# Editing a nanobody against an ABM domain protein

An aspartate sat on a helix of the target, an ABM domain-containing protein from Alphaproteobacteria, with four residues of the starting nanobody gathered around it. Beside the helix ran a strand that paired with the nanobody's CDR3 loop.

Target sequence: MITRYAIFEGEISDDQRHNFEAAVLQRLLPAVRKLPGLNSAAVSFARRRDPGAPGIVMFLVTTYPDLASVDVATQAPQRKAAQQVTDAIFAEFATCTIHHHVTETRELRR

Starting nanobody: QVQLVESGGGSVQAGGSLRLSCAASGSPERPLAMAWFRQAPGKGREGVAVIYKGAYYADAVKGRFTISQDNAKNTLYLQMNSLKPEDTAMYYCAATFVVILGEDPLSPDEYSYWGQGTQVTVSS

The two are predicted to dock like this:
């Protein structure tokens, strides 16, 4: 299973956090779910971090059957639409930098 | 809601100078990156210069153009010196509140907000 992490580094003020998270769930996540080739999409909002860790606001986590499916999704016009939604949300609440990690997920059972 | 308004375009002879301005408004947050793009007739938009933690330039304009900003006034500038006929284009201001690391910051695809453009014409 291929998992793509979009890691959003930035800050959201406490008094804006509820409205920001609502905008992500109501606007961004639906736009991401329109990407071709993906199996699933989820968002994880930061609650705690270790002292000295990077200030990550959220992780956008998408899964795919293979690396070729990631390329289909990231090259599709729906990626641009999702990027525009992201920019509109951050224009209201914050700024951020995003970096991506495409990973192979393996589950170990005992 | 975010608005970008360019000004300062015009006609000039080769070797001349122009200074473009772009006023940004309509957002409680300041853009994280701002850039100038240009489009000549029959061509796509091409990146000219971007300011994000520093200034970055297209090779065709290095040493002749200078990008700067005044954060207090939310205004982006492009000082264009030693202008050439091939600099003739519609110049656009662009902005983003999100920077994707590993993408080309001079790609128009990385910017969601655009001005209407200001024409620059350089005659020989």
């Amino acid at each position: 299973m291929i998992t793509r992490y979009a890691i959003f580094e930035g800050e959201i003020s406490d008094d804006q956090r509820h409205n920001f998270e609502a905008a992500v769930l109501q606007r961004l996540l639906p736009a991401v779910r329109k990407l071709p080739g993906l199996n699933s999409a989820a968002v994880s909002f930061a609650r705690r971090r270790d002292p000295g860790a990077p200030g990550i606001v959220m992780f956008l986590v998408t899964t795919y059957p293979d690396l070729a499916s990631v390329d289909v999704a990231t090259q599709a016009p729906q990626r641009k639409a999702a990027q525009q939604v992201t920019d509109a949300i951050f224009a209201e609440f914050a700024t951020c930098t995003i970096h991506h990690h495409v990973t192979e997920t393996r589950e170990l059972r005992r | 809601q975010v608005q970008l308004v360019e000004s300062g375009g015009g006609s000039v002879q080769a070797g001349g100078s122009l200074r473009l301005s772009c006023a940004a408004s309509g957002s409680p947050e300041r853009p994280l990156a701002m850039a100038w793009f240009r489009q000549a007739p029959g061509k796509g938009r091409e990146g000219v210069a971007v300011i994000y933690k520093g200034a970055y330039y297209a090779d065709a304009v290095k040493g002749r153009f200078t990008i700067s900003q005044d954060n207090a006034k939310n205004t982006l500038y492009l000082q264009m010196n030693s202008l050439k006929p091939e600099d003739t284009a519609m110049y656009y201001c662009a902005a983003t509140f999100v920077v994707i690391l590993g993408e080309d910051p001079l790609s128009p695809d990385e910017y969601s907000y655009w001005g209407q453009g200001t024409q620059v014409t350089v005659s020989s």

That aspartate was Asp87, counting sequentially along each chain rather than by an antibody scheme. All structures and binding outcomes here were computed, not measured. Each variant was made from the baseline, the best design up to that point.

## Tyr52→Phe + Thr96→His

Predicted affinity after Tyr52→Phe + Thr96→His was reduced. Binder Phe52 settled against target Thr97, which the tyrosine had only grazed, but binder His96 lost threonine's hydrogen bond to target Asp87. That loss may have outweighed the new packing.

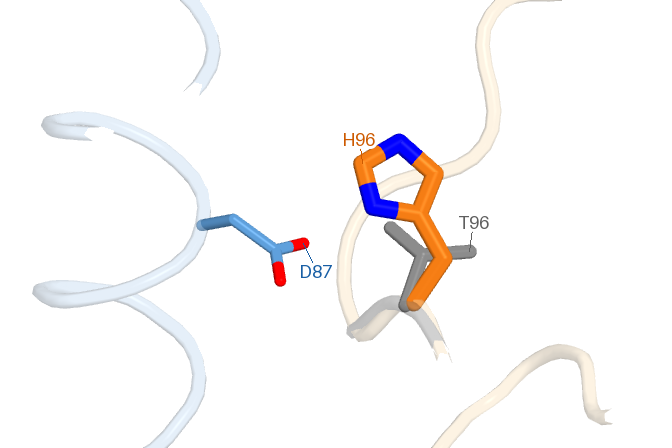
Thr96→His beside target Asp87, with the old side chain gray, the new one orange and the target blue. Dashes in these pictures mark polar contacts in a single prediction; some don't hold up in repeat predictions, and the text doesn't count them.

## Phe97→His + Val98→Tyr

Upon Phe97→His + Val98→Tyr, the complex was predicted to form far less readily. No reliable binding pose emerged. Both original side chains had rested on target Phe90, so added polarity, or tyrosine's bulk, may have been a poor match for that nonpolar surface.

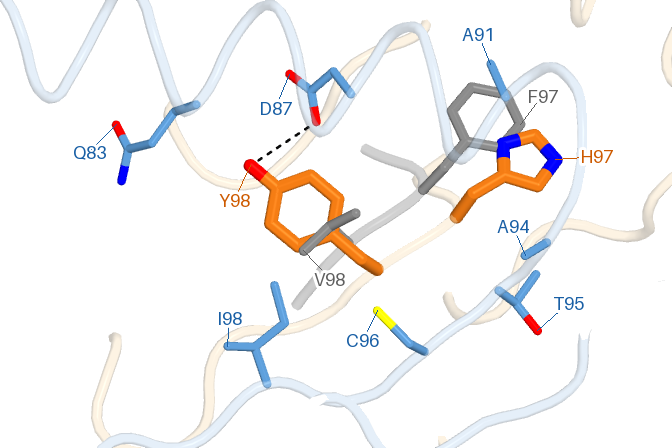
Phe97→His + Val98→Tyr near target Asp87, Ala91, Cys96 and Ile98.

## Tyr52→Lys + Val99→Leu

Tyr52→Lys + Val99→Leu cost the binder predicted affinity. Its Lys52 found no lasting partner, while its Leu99 kept valine's backbone hydrogen bonds to target Cys96 and Ile98. Neighboring binder residues gained contact with target His100 and lost it with Thr97, a trade that did not clearly explain the decline.

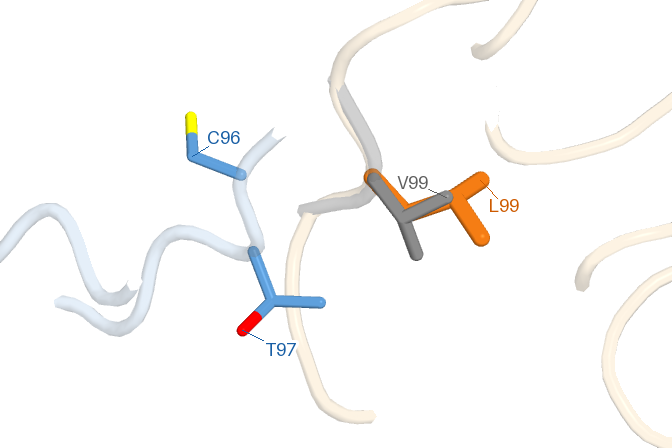
Val99→Leu beside target Cys96 and Thr97.

## Leu32→Tyr + Tyr113→Gln

Leu32→Tyr + Tyr113→Gln greatly weakened modelled binding. The nanobody could no longer be placed with confidence. Its Leu32 had touched target Thr95 and its Tyr113 had lain against target Asp87, so crowding at the first site or losing the ring at the second could have been responsible.

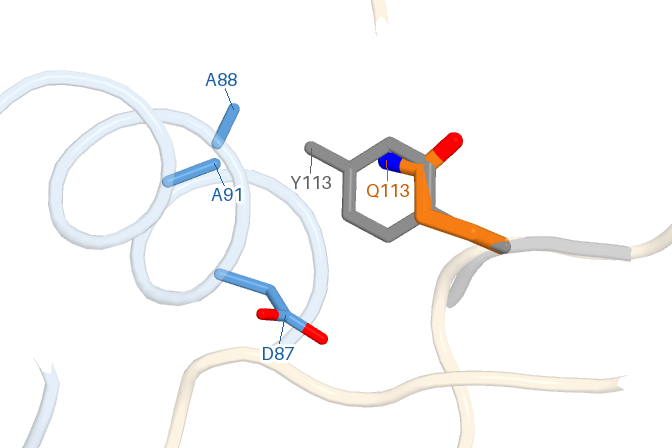
Tyr113→Gln laid onto the baseline pose, near target Asp87, Ala88 and Ala91.

## Leu101→Asn + Tyr113→Leu

With Leu101→Asn + Tyr113→Leu, the variant was predicted to rank below the baseline. Binder Asn101 gained a hydrogen bond to target His99 but gave up leucine's contact with target Thr97. Binder Leu113 hardly reached target Asp87. The new bond apparently could not make up for the lost packing.

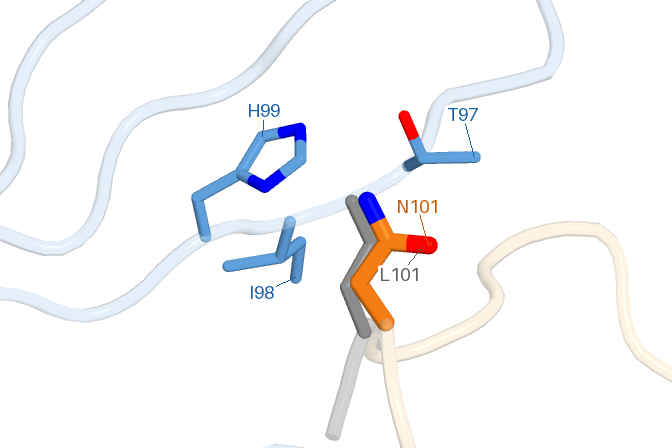
Leu101→Asn beside target Thr97, Ile98 and His99.

## Glu29→Gln

Computed affinity improved after Glu29→Gln, and this variant became the baseline. In CDR1, glutamine touched target Ala91, Phe93 and Ala94 just as glutamate had, so the contacts offered no explanation. The amide kept a similar shape while removing a negative charge, which may have eased repulsion from nearby target Glu92.

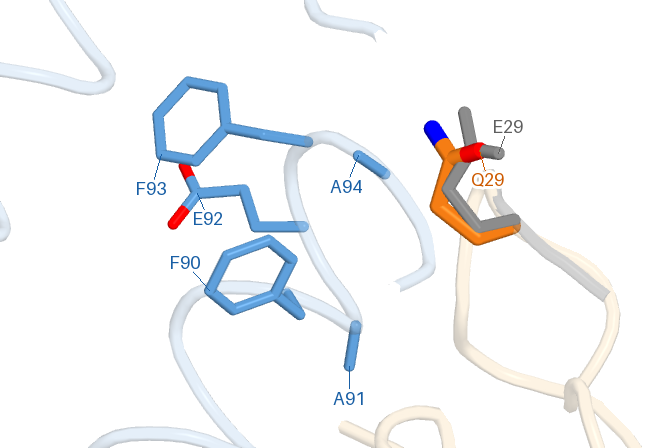
Glu29→Gln near target Ala91, Glu92, Phe93 and Ala94.

## Phe97→Ser + Val98→Ile

Upon Phe97→Ser + Val98→Ile, the complex was expected to form less readily. Binder Ser97 kept its backbone hydrogen bonds but lost the ring's contact with target Thr95, while binder Ile98 added contact with target Asp87. Serine probably covered too little surface, though the two edits were not separated.

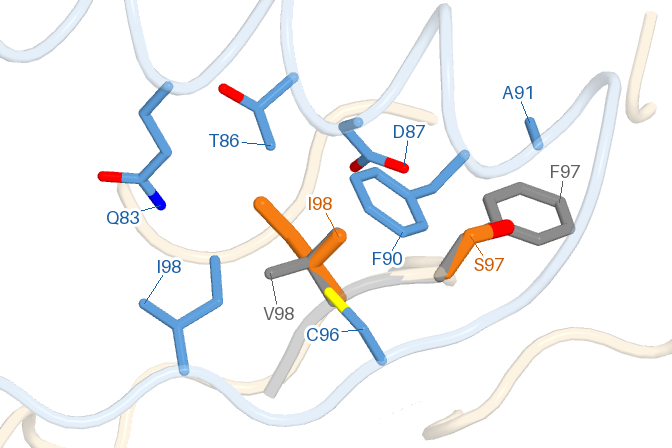
Phe97→Ser + Val98→Ile among target Thr86, Asp87, Phe90 and Ala91.

## Phe97→Trp + Tyr113→Phe

As a result of Phe97→Trp + Tyr113→Phe, predicted affinity rose, and both edits were carried forward. Binder Trp97 presented a larger ring to the same target residues, Phe90, Ala91 and Thr95. Binder Phe113, lacking tyrosine's hydroxyl, stayed on target Asp87 and also reached Ala88 and Ala91. Alanine methyl groups suit a nonpolar ring, but either edit could have supplied the gain.

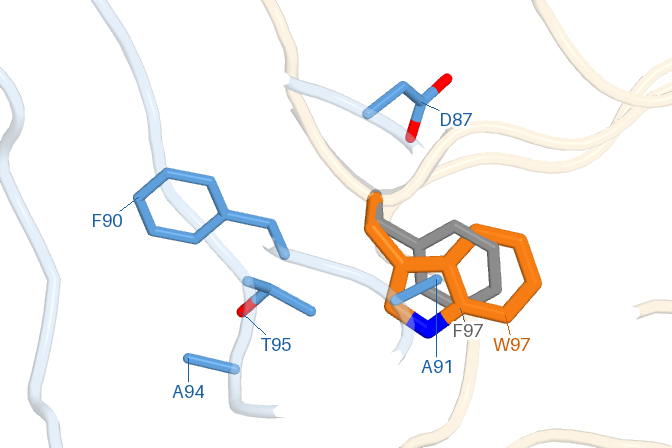
Phe97→Trp beside target Phe90, Ala91 and Thr95.

## Trp97→Phe + Leu101→Tyr

Trp97→Phe + Leu101→Tyr left modelled binding about as it was, and the baseline stayed. Binder Phe97 kept all of tryptophan's partners, while binder Tyr101 held on to target His99 but lost target Thr97. Either ring seemed workable at binder position 97, unless the edits had offsetting effects.

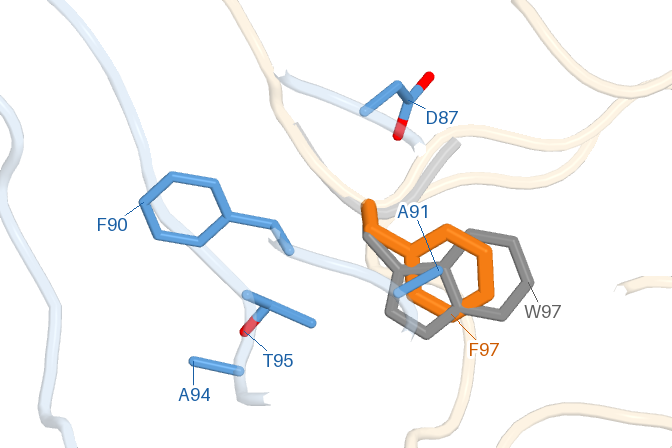
Trp97→Phe beside target Phe90, Ala91 and Thr95.

## Leu32→Gln + Ser112→Arg

With Leu32→Gln + Ser112→Arg, the binder fell below the baseline in the predictions. Its Gln32 added hydrogen bonds to target Thr95, Cys96 and Thr97, and its Arg112 replaced serine's hydrogen bond to target Asp87 with a salt bridge. However, binder Asp109 lost its backbone bond to target Gln83. Polar groups must shed water to pair up, and the new bonds may not have repaid that cost.

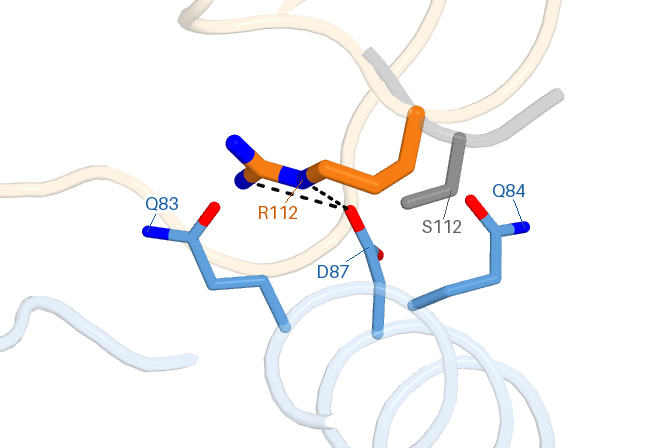
Ser112→Arg near target Gln83, Gln84 and Asp87.

## Leu32→Pro + Thr96→His

Predicted affinity after Leu32→Pro + Thr96→His was sharply reduced. Binder Pro32 still touched target Thr95, but binder Trp97 no longer did, and histidine again failed to replace threonine's hydrogen bond to target Asp87. Proline's constrained backbone may have added to the damage.

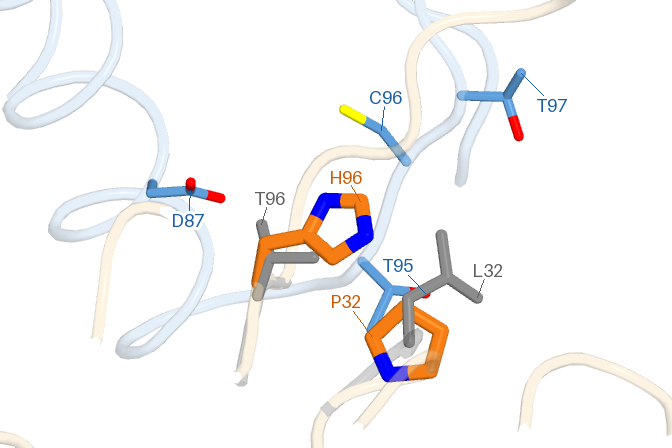
Leu32→Pro + Thr96→His with target Asp87, Thr95, Cys96 and Thr97.

## Leu32→Ile

Upon Leu32→Ile, the modelled complex formed about as readily, and leucine was kept. Both isomers leaned on target Thr95, suggesting that this contact tolerated a change in branching. Binder Pro28 regained a contact with target Glu92 without evident benefit.

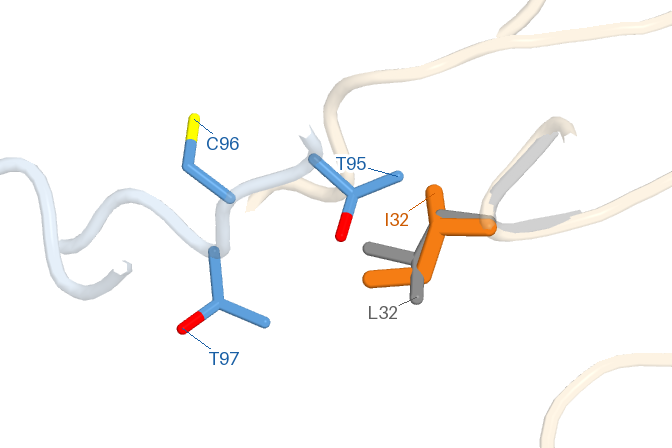
Leu32→Ile beside target Thr95, Cys96 and Thr97.

## Val98→Ile + Leu101→Glu

Val98→Ile + Leu101→Glu brought a gain in computed affinity, and both edits joined the baseline. With its extra carbon, binder Ile98 reached target Asp87 while retaining valine's contacts with target Thr86, Phe90, Cys96 and Ile98. Binder Glu101 preserved leucine's contacts along the strand. Fuller packing between helix and strand was a plausible cause, though glutamate beside target His99 may also have helped.

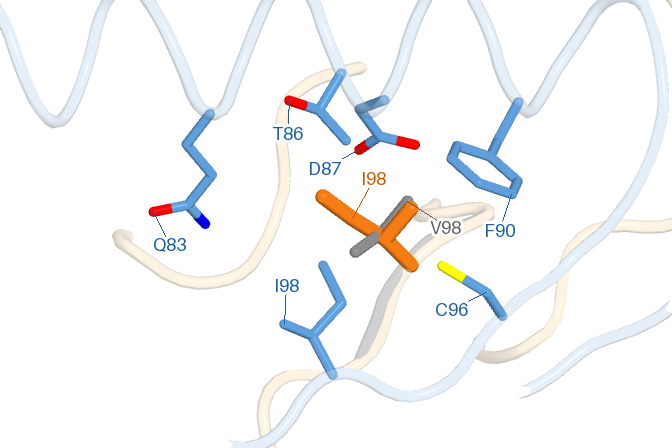
Val98→Ile among target Thr86, Asp87, Phe90, Cys96 and Ile98.

## Thr96→Ser + Phe113→Leu

Thr96→Ser + Phe113→Leu severely weakened predicted binding. Binder Ser96 preserved the hydrogen bond to target Asp87, but binder Leu113 lost the ring's hold on target Asp87, Ala88 and Ala91. That pointed toward the missing ring, although threonine's methyl group might have mattered too.

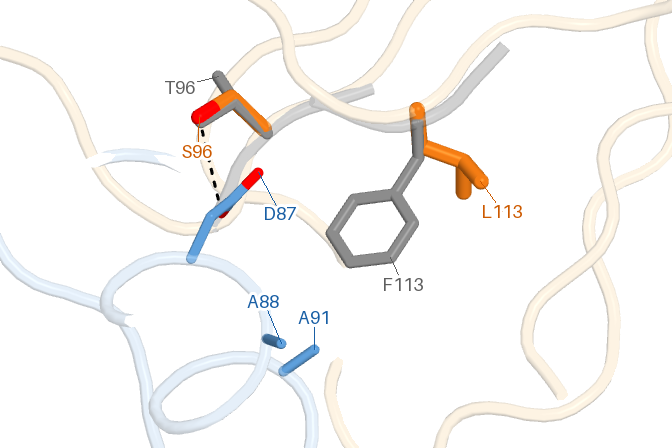
Thr96→Ser + Phe113→Leu near target Asp87, Ala88 and Ala91.

## Ser27→Leu + Thr96→Tyr

With Ser27→Leu + Thr96→Tyr, the variant was expected to rank far below the baseline. Its placement on the target was uncertain. Binder Ser27 had hydrogen-bonded to the backbone of target Ala91, and binder Thr96 to target Asp87. The bulkier replacements probably could not reproduce those short polar links.

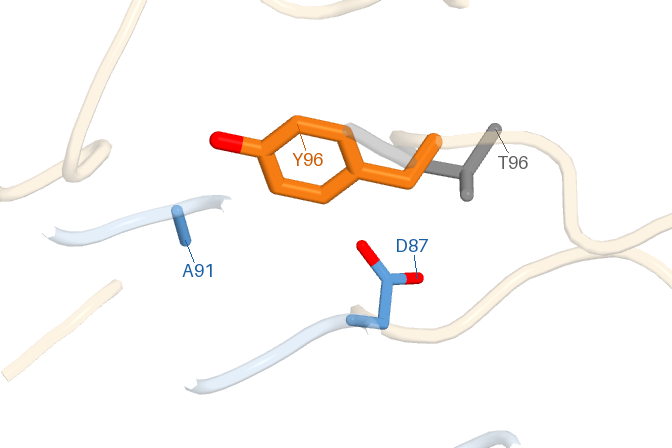
Thr96→Tyr laid onto the baseline pose, near target Asp87 and Ala91.

## Val99→Phe + Ser112→Ile

Modelled affinity after Val99→Phe + Ser112→Ile dropped steeply. Binder Phe99 maintained the strand pairing. Binder Ile112 touched more of the helix, adding target Lys80 and Gln83, but had no hydroxyl to bond with Asp87. Binder Asp109 also lost its backbone bond to target Gln83. Covering a carboxylate while removing one of its partners may have been costly.

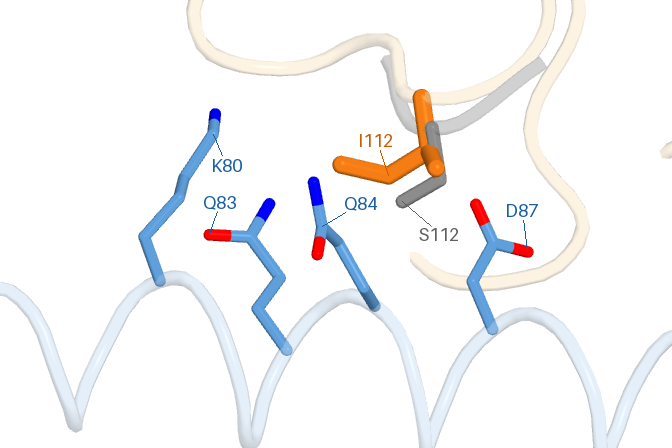
Ser112→Ile near target Lys80, Gln83, Gln84 and Asp87.

## Leu32→Ile, revisited

On the updated baseline, Leu32→Ile neither gained nor lost appreciable predicted affinity, and it was not adopted. Isoleucine again simply took over leucine's contact with target Thr95.

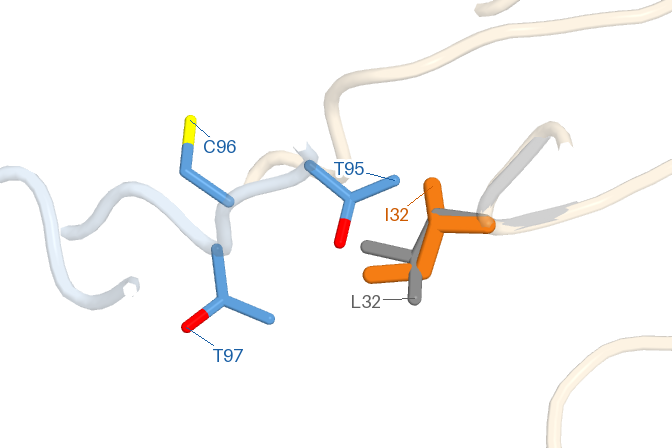
Leu32→Ile with target Thr95, Cys96 and Thr97.

## Trp97→Ile

Trp97→Ile alone greatly weakened computed binding. Isoleucine kept tryptophan's partners, but other contacts slipped: binder Ile98 left target Cys96, binder Glu101 left target Thr97, and binder Phe113 left target Ala88. A broad ring here may have helped seat the whole loop.

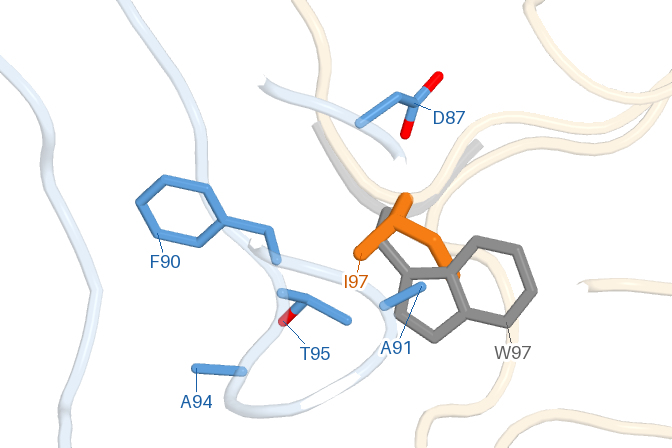
Trp97→Ile beside target Phe90, Ala91 and Thr95.

## Gln29→Val + Ile98→His

With Gln29→Val + Ile98→His, the predictions put the binder far below the baseline. They yielded no dependable pose. Binder Gln29 had touched target Phe93 and Ala94, while binder Ile98 had nestled between helix and strand. A polar ring may have fitted that space poorly, as suspected for tyrosine earlier, though neither was tested alone.

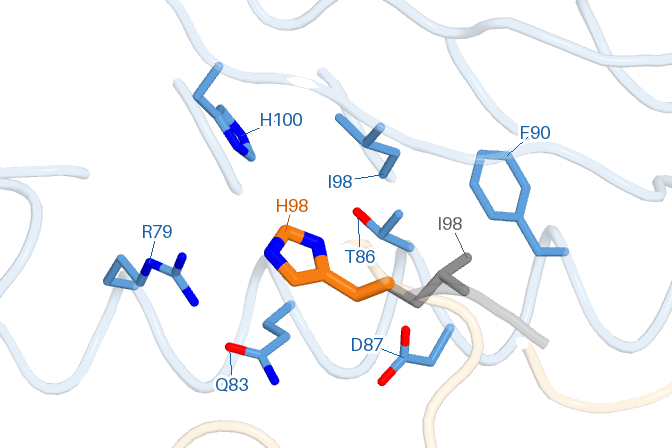
Binder Ile98→His among target Thr86, Asp87, Phe90 and Ile98.

## What this target wants

The best design carried Glu29→Gln + Phe97→Trp + Val98→Ile + Leu101→Glu + Tyr113→Phe. It was predicted to bind far better than the starting nanobody, with a confidently modelled interface.

Final nanobody: QVQLVESGGGSVQAGGSLRLSCAASGSPQRPLAMAWFRQAPGKGREGVAVIYKGAYYADAVKGRFTISQDNAKNTLYLQMNSLKPEDTAMYYCAATWIVIEGEDPLSPDEYSFWGQGTQVTVSS

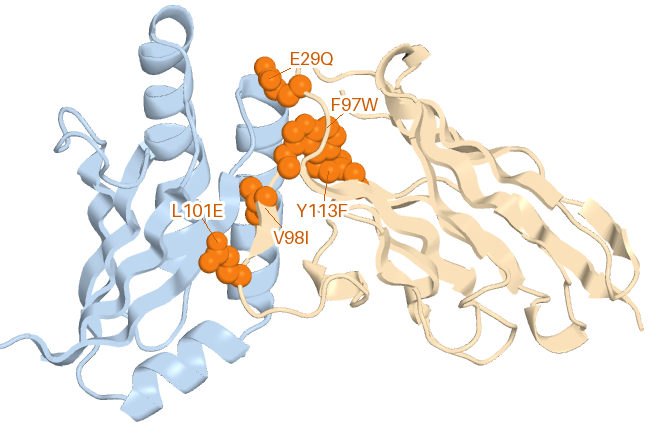
The final complex, with the target pale blue, the binder pale orange and side chains that differ from the start as orange spheres.

The predictions favored a CDR3 that engaged strand and helix together. Binder positions 97, 99 and 101 paired through their backbones with target Cys96 and Ile98. Around that frame, the preferred binder side chains were tryptophan or phenylalanine at 97, a branched nonpolar residue such as isoleucine at 98, and phenylalanine at 113. Small hydroxyl-bearing residues at binder positions 96 and 112 supplied hydrogen bonds to target Asp87. Elsewhere in the binder, glutamine beat glutamate at 29, leucine and isoleucine served alike at 32, and glutamate was accommodated at 101.

The predictions argued against removing the binder's rings at 97 or 113, placing polar rings at 98, or putting bulky residues at 96 or 112. Most of those warnings came from paired edits, so they were less certain than the preference for a ring at 97, which a single edit supported.